The target was a leucine-rich repeat domain-containing protein from a Gemmatimonadota bacterium, and the binder was a 126-residue nanobody (VHH).

Target sequence: MLEVFYGATDGEKWNDNTNWLTDEPLGDWYGVSTDAQGNVLALDLGDNALTGSIPAELGNLESLSSLLLHGNSGLTGPLPNDLTGTPLHTFHWYDTGLCAPTDAAFQAWLDSIRDEQGAGDCS

Starting nanobody: DVQLVESGGGLVQAGGSLRVSCAASGRIFDRWAMGWFRQAPGKEREFVAAIRGSDGKTYYADSVKGRFTISRDSAKNTVYLQMNSLKPEDTAVYYCAAGELVLDDVDEWADYVFYWGQGTQVTVSS

The site ran from target G27–A36 across a strand surface bearing L41, D44, S66, L68 and T90, with loop residues S65 and H89 alongside, to R114 and D115. The nanobody engaged it mainly through CDR1 and CDR3. Numbering is sequential along each chain and follows no antibody scheme.

All structures and outcomes were computed predictions, untested by experiment. Each round changed the incumbent, the best design up to that point.

## Round 1

Modeling suggested that, upon F29->Y in CDR1 and E108->D, Y112->K and F114->M in CDR3, the binder lost much of its affinity. In the incumbent, binder F29 lay against target G31, V32, S33 and D44, binder E108 formed a salt bridge with target R114, and binder Y112 and F114 covered target H89 and L41/S65, respectively. The variant could not be placed reliably, and no single change could be blamed.

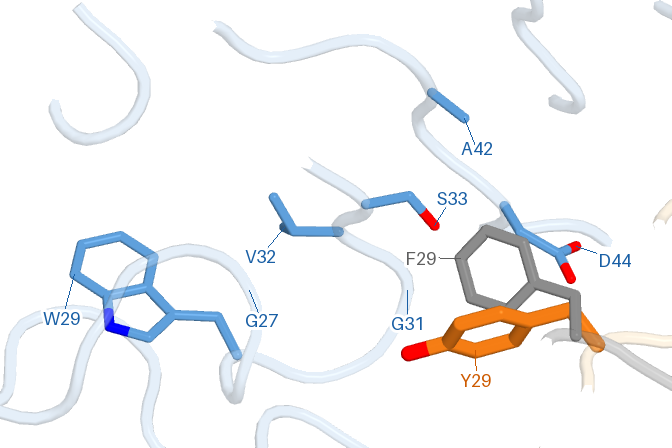
F29->Y near target G31, V32, S33 and D44, with the old side chain in gray, the new one in orange and target residues in blue. The close-ups each come from a single predicted structure, whose polar contacts are dashed; some don't hold up in repeat predictions, and the text doesn't count them.

## Round 2

Following L103->G in CDR3, predicted binding was greatly reduced. The leucine had rested against target R114 and D115, and the variant had no dependable binding geometry. Glycine removes the side chain and loosens the backbone, either of which could have unsettled the loop.

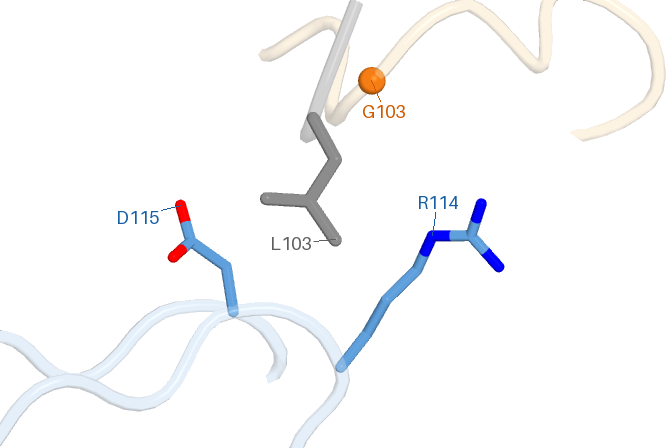
L103->G beside target R114 and D115.

## Round 3

For D105->W in CDR3, the affinity prediction was a steep decline from the incumbent. The aspartate had formed a salt bridge with target R114. The variant's placement was uncertain, so the cost of losing the charge could not be separated from that of accommodating a bulky indole.

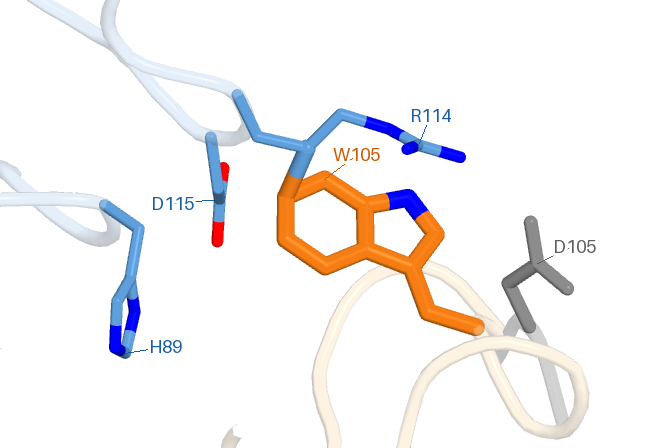
D105->W near target H89, R114 and D115.

## Round 4

What R27->H and R31->K in CDR1, with V102->M and L103->R in CDR3, did to predicted binding was reduce it sharply. Binder R27 had hydrogen-bonded to the backbone of target G27, W29 and V32, and binder R31 to target S66 while pairing with D44. Binder V102 and L103 had touched target R114, which an arginine at 103 might repel, but no credible complex emerged to test this.

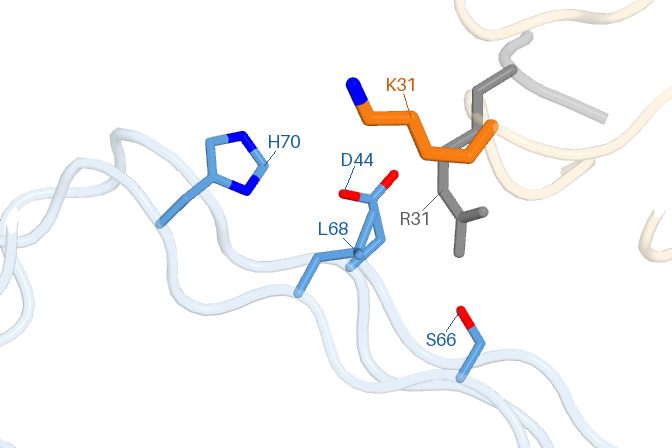
R31->K near target D44, S66 and L68.

## Round 5

Relative to the incumbent, R31->M with D105->W greatly weakened the modeled association. Methionine could not reproduce the arginine's salt bridge to target D44, and no trustworthy arrangement was found. Since D105->W had been very costly alone, the round said little about binder position 31.

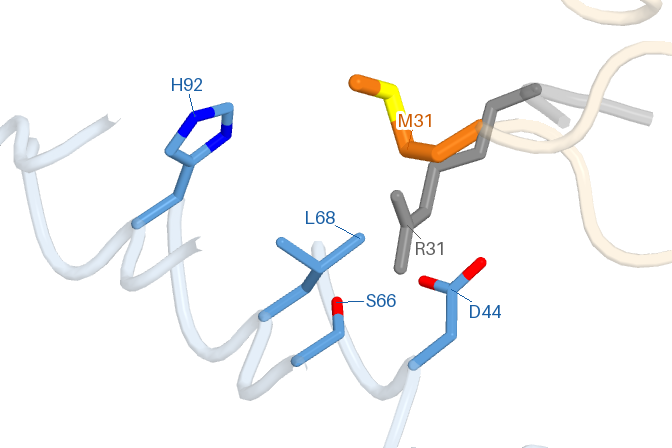
R31->M near target D44, S66, L68 and H92.

## Round 6

Modeling suggested that, upon F114->E in CDR3, the binder lost a great deal of affinity. The phenylalanine had lain against target L41 and S65, and the variant found no well-defined position. A carboxylate was probably a poor substitute for a ring beside the nonpolar leucine.

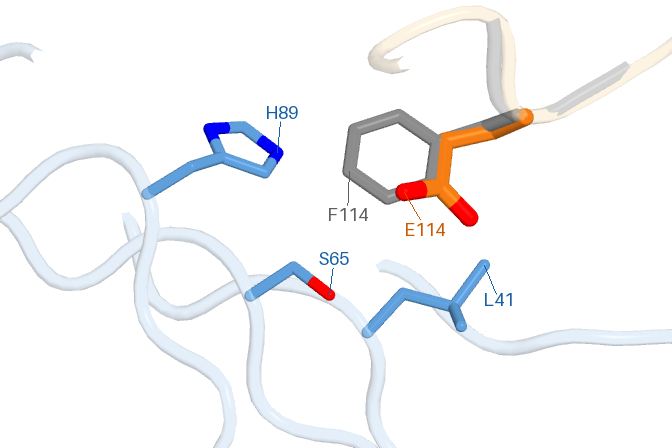
F114->E, laid onto the incumbent's pose, near target L41, S65 and H89.

## Round 7

Following F29->L, R31->M, Y112->N and F114->E, predicted binding was severely reduced. These changes removed the aromatic rings facing target S33, H89 and L41, along with the charge facing D44. The complex was left unresolved, and F114->E alone had already produced a large loss.

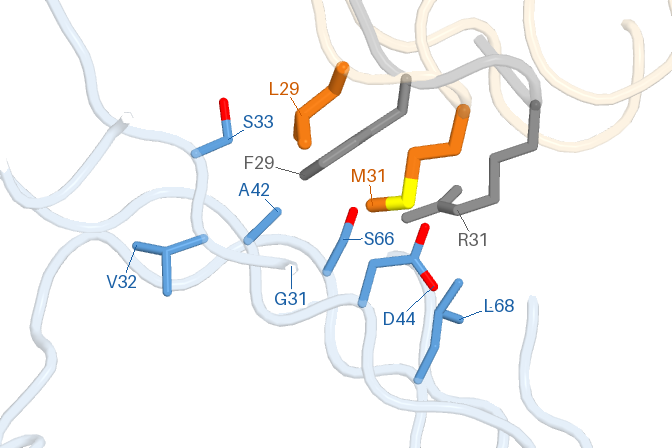
R31->M and F29->L near target G31, S33, D44, S66 and L68.

## Round 8

For F29->L with R31->Q, the affinity prediction was a large decline from the incumbent. Binder L29 still touched target G31, S33 and D44, but no longer V32. Binder Q31 kept only the contact with target L68, giving up the D44 salt bridge and S66 hydrogen bond.

Elsewhere, binder R27 lost its bonds to the target G27 and V32 backbone and binder E100 its bond to target S66, although binder D105 settled against target R114. The paired changes thus appeared to disturb polar contacts well beyond their own positions.

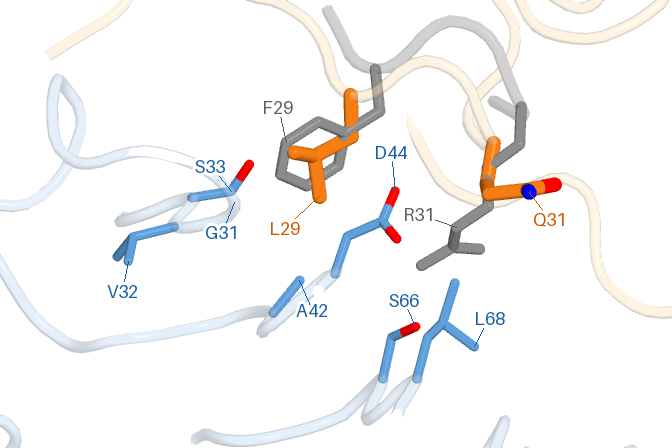
F29->L and R31->Q near target G31, V32, S33, D44, S66 and L68.

## Round 9

What R31->Q with F114->L did to predicted binding was lower it drastically. Neutral glutamine could not form a salt bridge with target D44, and leucine offered target L41 and S65 less surface than phenylalanine. Either could have mattered, as the variant's orientation remained undetermined.

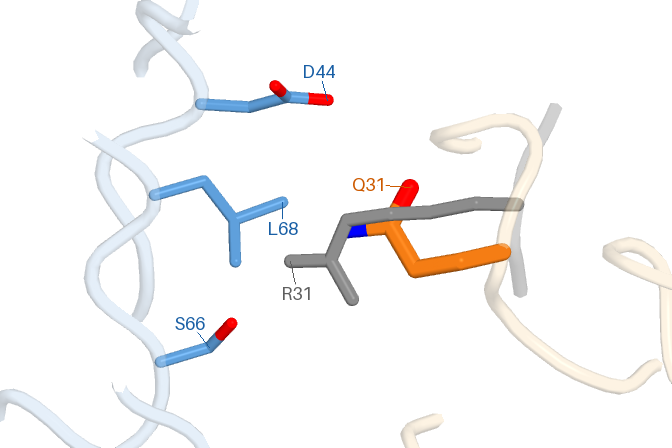
R31->Q near target D44, S66 and L68.

## Round 10

Relative to the incumbent, F114->V weakened the modeled association. Valine still reached target L41 but not S65. Binder V102 gained contact with target H89, while binder R27 and E100 lost hydrogen bonds to target W29 and S66, respectively, and binder R31 fitted less closely against target D44. Valine cost less than glutamate had, suggesting that nonpolar character helped here but did not replace a ring's reach.

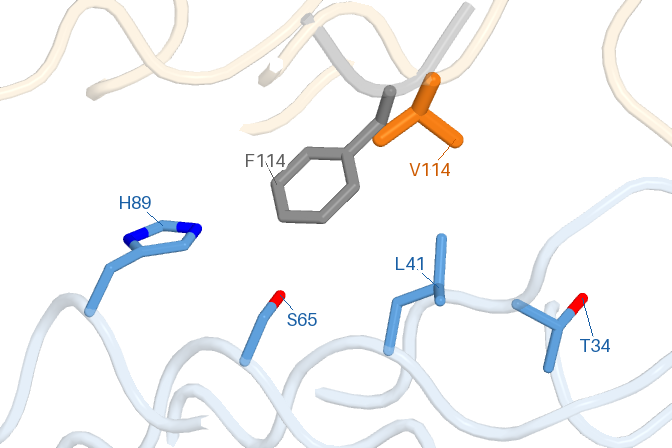
F114->V near target L41, S65 and H89.

## Round 11

Modeling suggested that, upon R31->F, the binder lost affinity. The ring lay against target L68, T90 and H92, but the D44 salt bridge and S66 hydrogen bond were gone. Binder F29 and W32 gained contacts with target A42 and L41, respectively. Binder E100 bonded to target S65 but drew back from H89 and T90, and binder R27 lost its bond to target W29. The added nonpolar contact apparently did not repay the arginine's polar interactions.

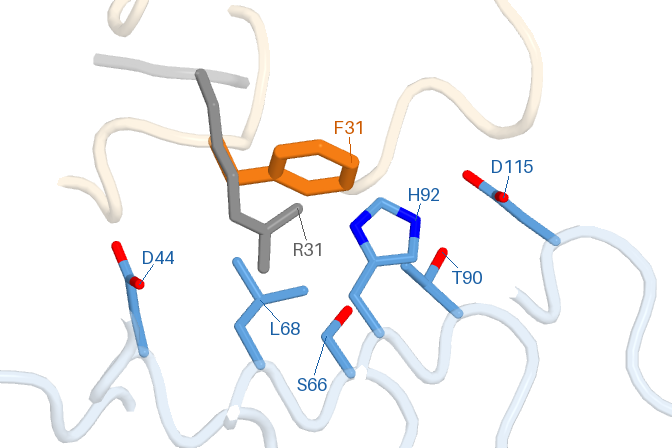
R31->F near target D44, S66, L68, T90 and H92.

## Round 12

Following R27->G, F29->L, W32->V and F114->R, predicted binding was heavily reduced. Glycine could not make the arginine's bonds to the target backbone, the rings beside target S33 gave way to smaller groups, and a charge replaced the ring facing target L41. With no convincing complex, these effects could not be separated.

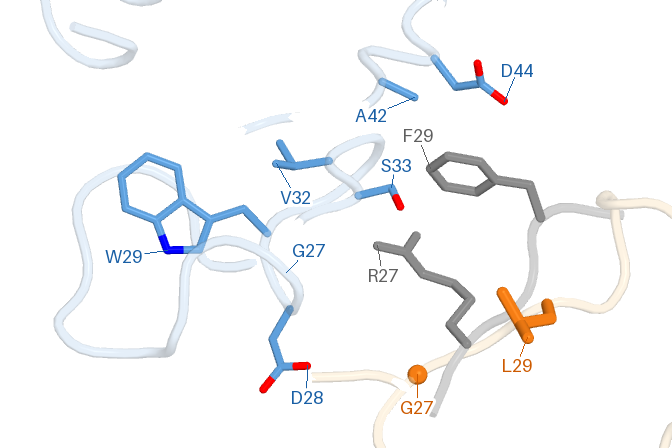
R27->G and F29->L, laid onto the incumbent's pose, near target G27, W29, V32 and S33.

## Round 13

For F29->P, V102->I, F114->Y and Y115->F, the affinity prediction was an improvement over the incumbent, and all four changes were carried forward. Binder Y114 kept the contacts with target L41 and S65 and added a hydrogen bond to H89. Binder I102 reached target H89 as well as R114, and binder E100 also bonded to H89.

There were losses too. Binder P29 only grazed target S33 and D44, and binder F115 traded hydrogen bonds to target S33 and the T34 backbone for contact with D35. Binder R27 lost its bond to target W29, while binder E100 and L103 eased away from target T90 and R114, respectively. Closer engagement of H89 plausibly outweighed these losses, though no change was isolated.

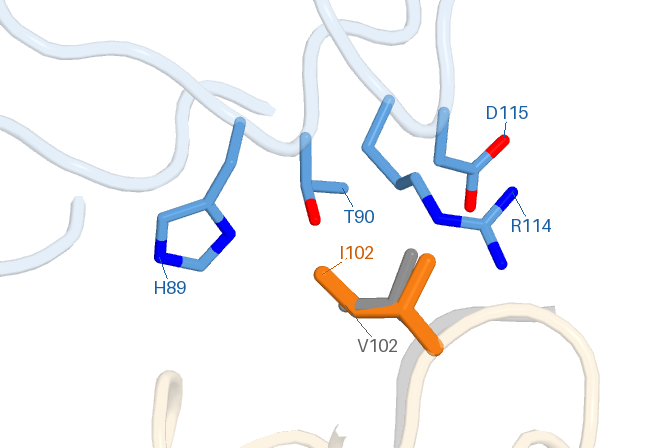
V102->I near target H89, T90, R114 and D115.

## Round 14

What P29->S, I102->F, Y112->L and Y114->F did to predicted binding was reduce it substantially. Binder P29 had made little contact, but the other three positions all met target H89. The variant lacked the hydroxyl that bonded to this histidine and reshaped the side chains around it, a possible explanation that its uncertain placement left unconfirmed.

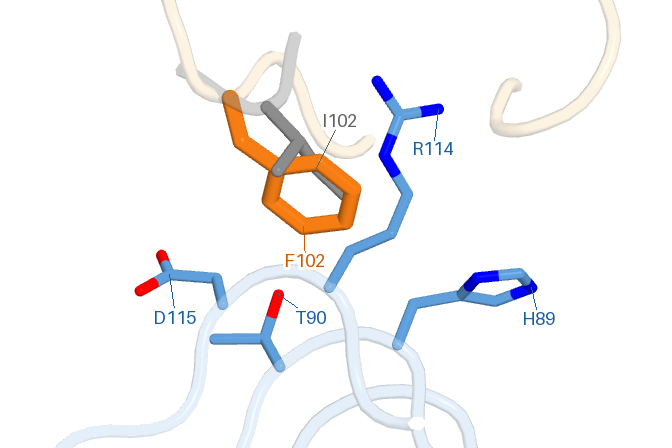
I102->F near target H89, T90, R114 and D115.

## Round 15

Relative to the incumbent, L103->F strengthened the modeled association and was retained. The leucine had by then only brushed target R114 and D115, whereas phenylalanine lay firmly against both. A broad ring can sit well along an arginine side chain, and together with the glycine result this suggested that the position rewarded contact area.

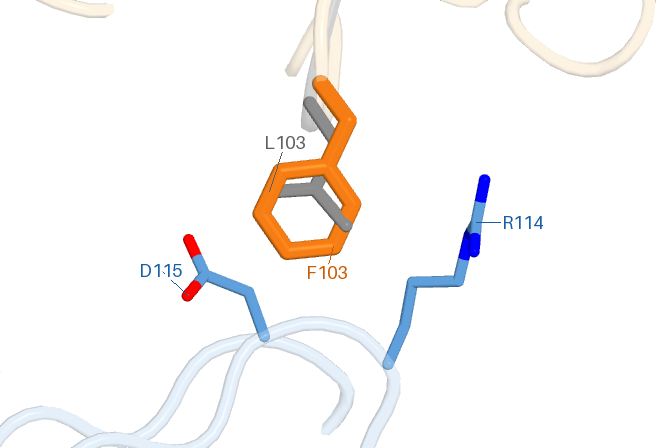
L103->F beside target R114 and D115.

## Round 16

Modeling suggested that, upon D105->Q and F115->Y, the binder gained affinity, and both changes were kept. Binder Q105 gave up the salt bridge and made only marginal contact with target R114. The restored binder Y115 left target D35, stayed against L41 and regained the hydrogen bond to the T34 backbone. That bond may have driven the gain, but the changes were not tested separately. The salt bridge was evidently dispensable here, which pointed to bulk as the likelier problem with D105->W.

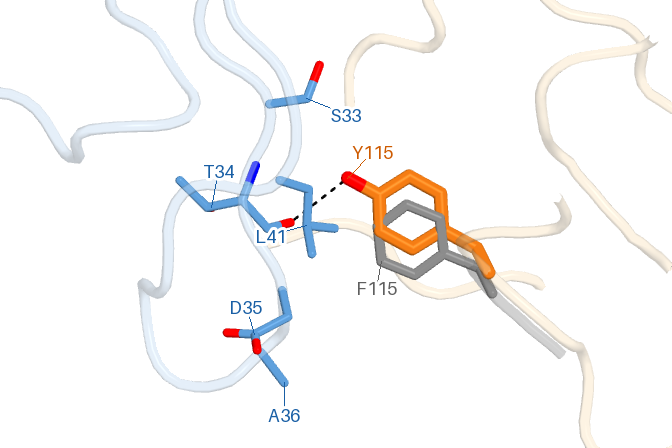
F115->Y near target S33, T34, D35 and L41.

## Round 17

Following R27->K, E100->T, Y112->K and Y115->W, predicted binding was greatly diminished. Binder R27 and Y115 had bonded to the backbone of target V32 and T34, respectively, and binder E100 to target S66 and T90. Binder Y112 had lain against target H89 and R114. Threonine's short reach or a lysine near R114 might have been unfavorable, but no reliable structure was obtained.

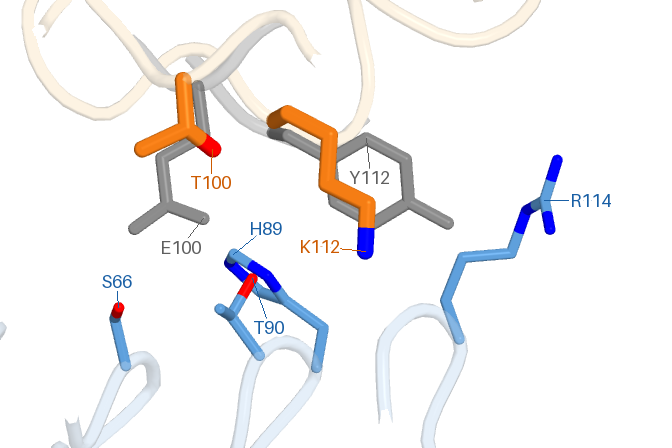
E100->T and Y112->K, laid onto the incumbent's pose, near target S66, H89, T90 and R114.

## Round 18

For R31->N with E100->R, the affinity prediction was a steep decline from the incumbent. Both original residues had hydrogen-bonded to target S66, with binder R31 also pairing with target D44 and binder E100 bonding to target T90. Shortening one and reversing the other's charge probably broke this network, although the variant could not be positioned with certainty.

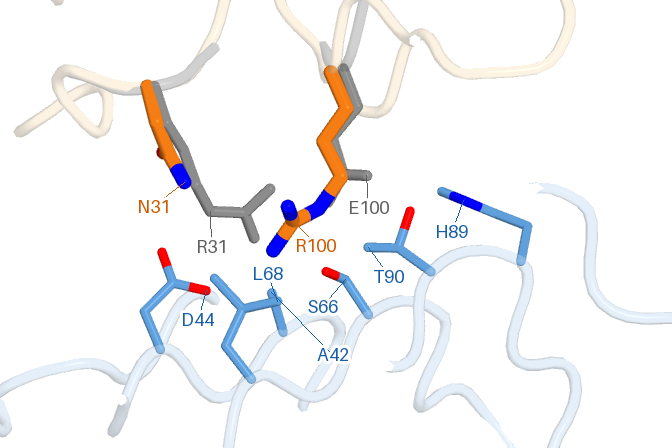
E100->R and R31->N, laid onto the incumbent's pose, near target D44, S66, H89 and T90.

## Final design and target preferences

The best design came from round 16 and differed from the start by F29->P, V102->I, L103->F, D105->Q and F114->Y. It was predicted to bind far better, with a confidently modeled interface.

Final nanobody: DVQLVESGGGLVQAGGSLRVSCAASGRIPDRWAMGWFRQAPGKEREFVAAIRGSDGKTYYADSVKGRFTISRDSAKNTVYLQMNSLKPEDTAVYYCAAGELIFDQVDEWADYVYYWGQGTQVTVSS

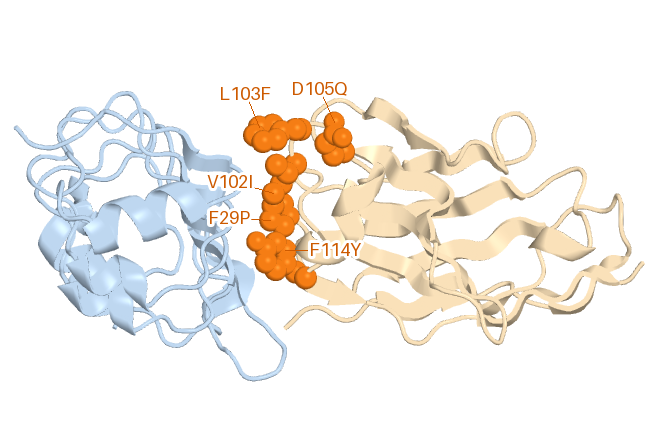
The final complex, with the target in pale blue, the binder in pale orange and side chains differing from the start as orange spheres.

The predictions favored a polar center flanked by aromatic side chains. Single changes supported arginine at binder 31, facing target D44 and S66, and rings at binder 103, against target R114 and D115, and binder 114, against target L41 and S65. Tyrosine at binder 114 could also bond to target H89.

Other preferences rested on contacts and grouped changes. These were binder E100 bonding to target S66 and T90, binder I102 and Y112 covering target H89 and R114, binder E108 pairing with target R114, and binder R27 and Y115 bonding to the target backbone. Neither the ring at binder 29 nor the charge at binder 105 was required.

The predictions argued against replacing binder R31, removing the side chain at binder 103, placing tryptophan at binder 105, or putting a small or acidic residue at binder 114.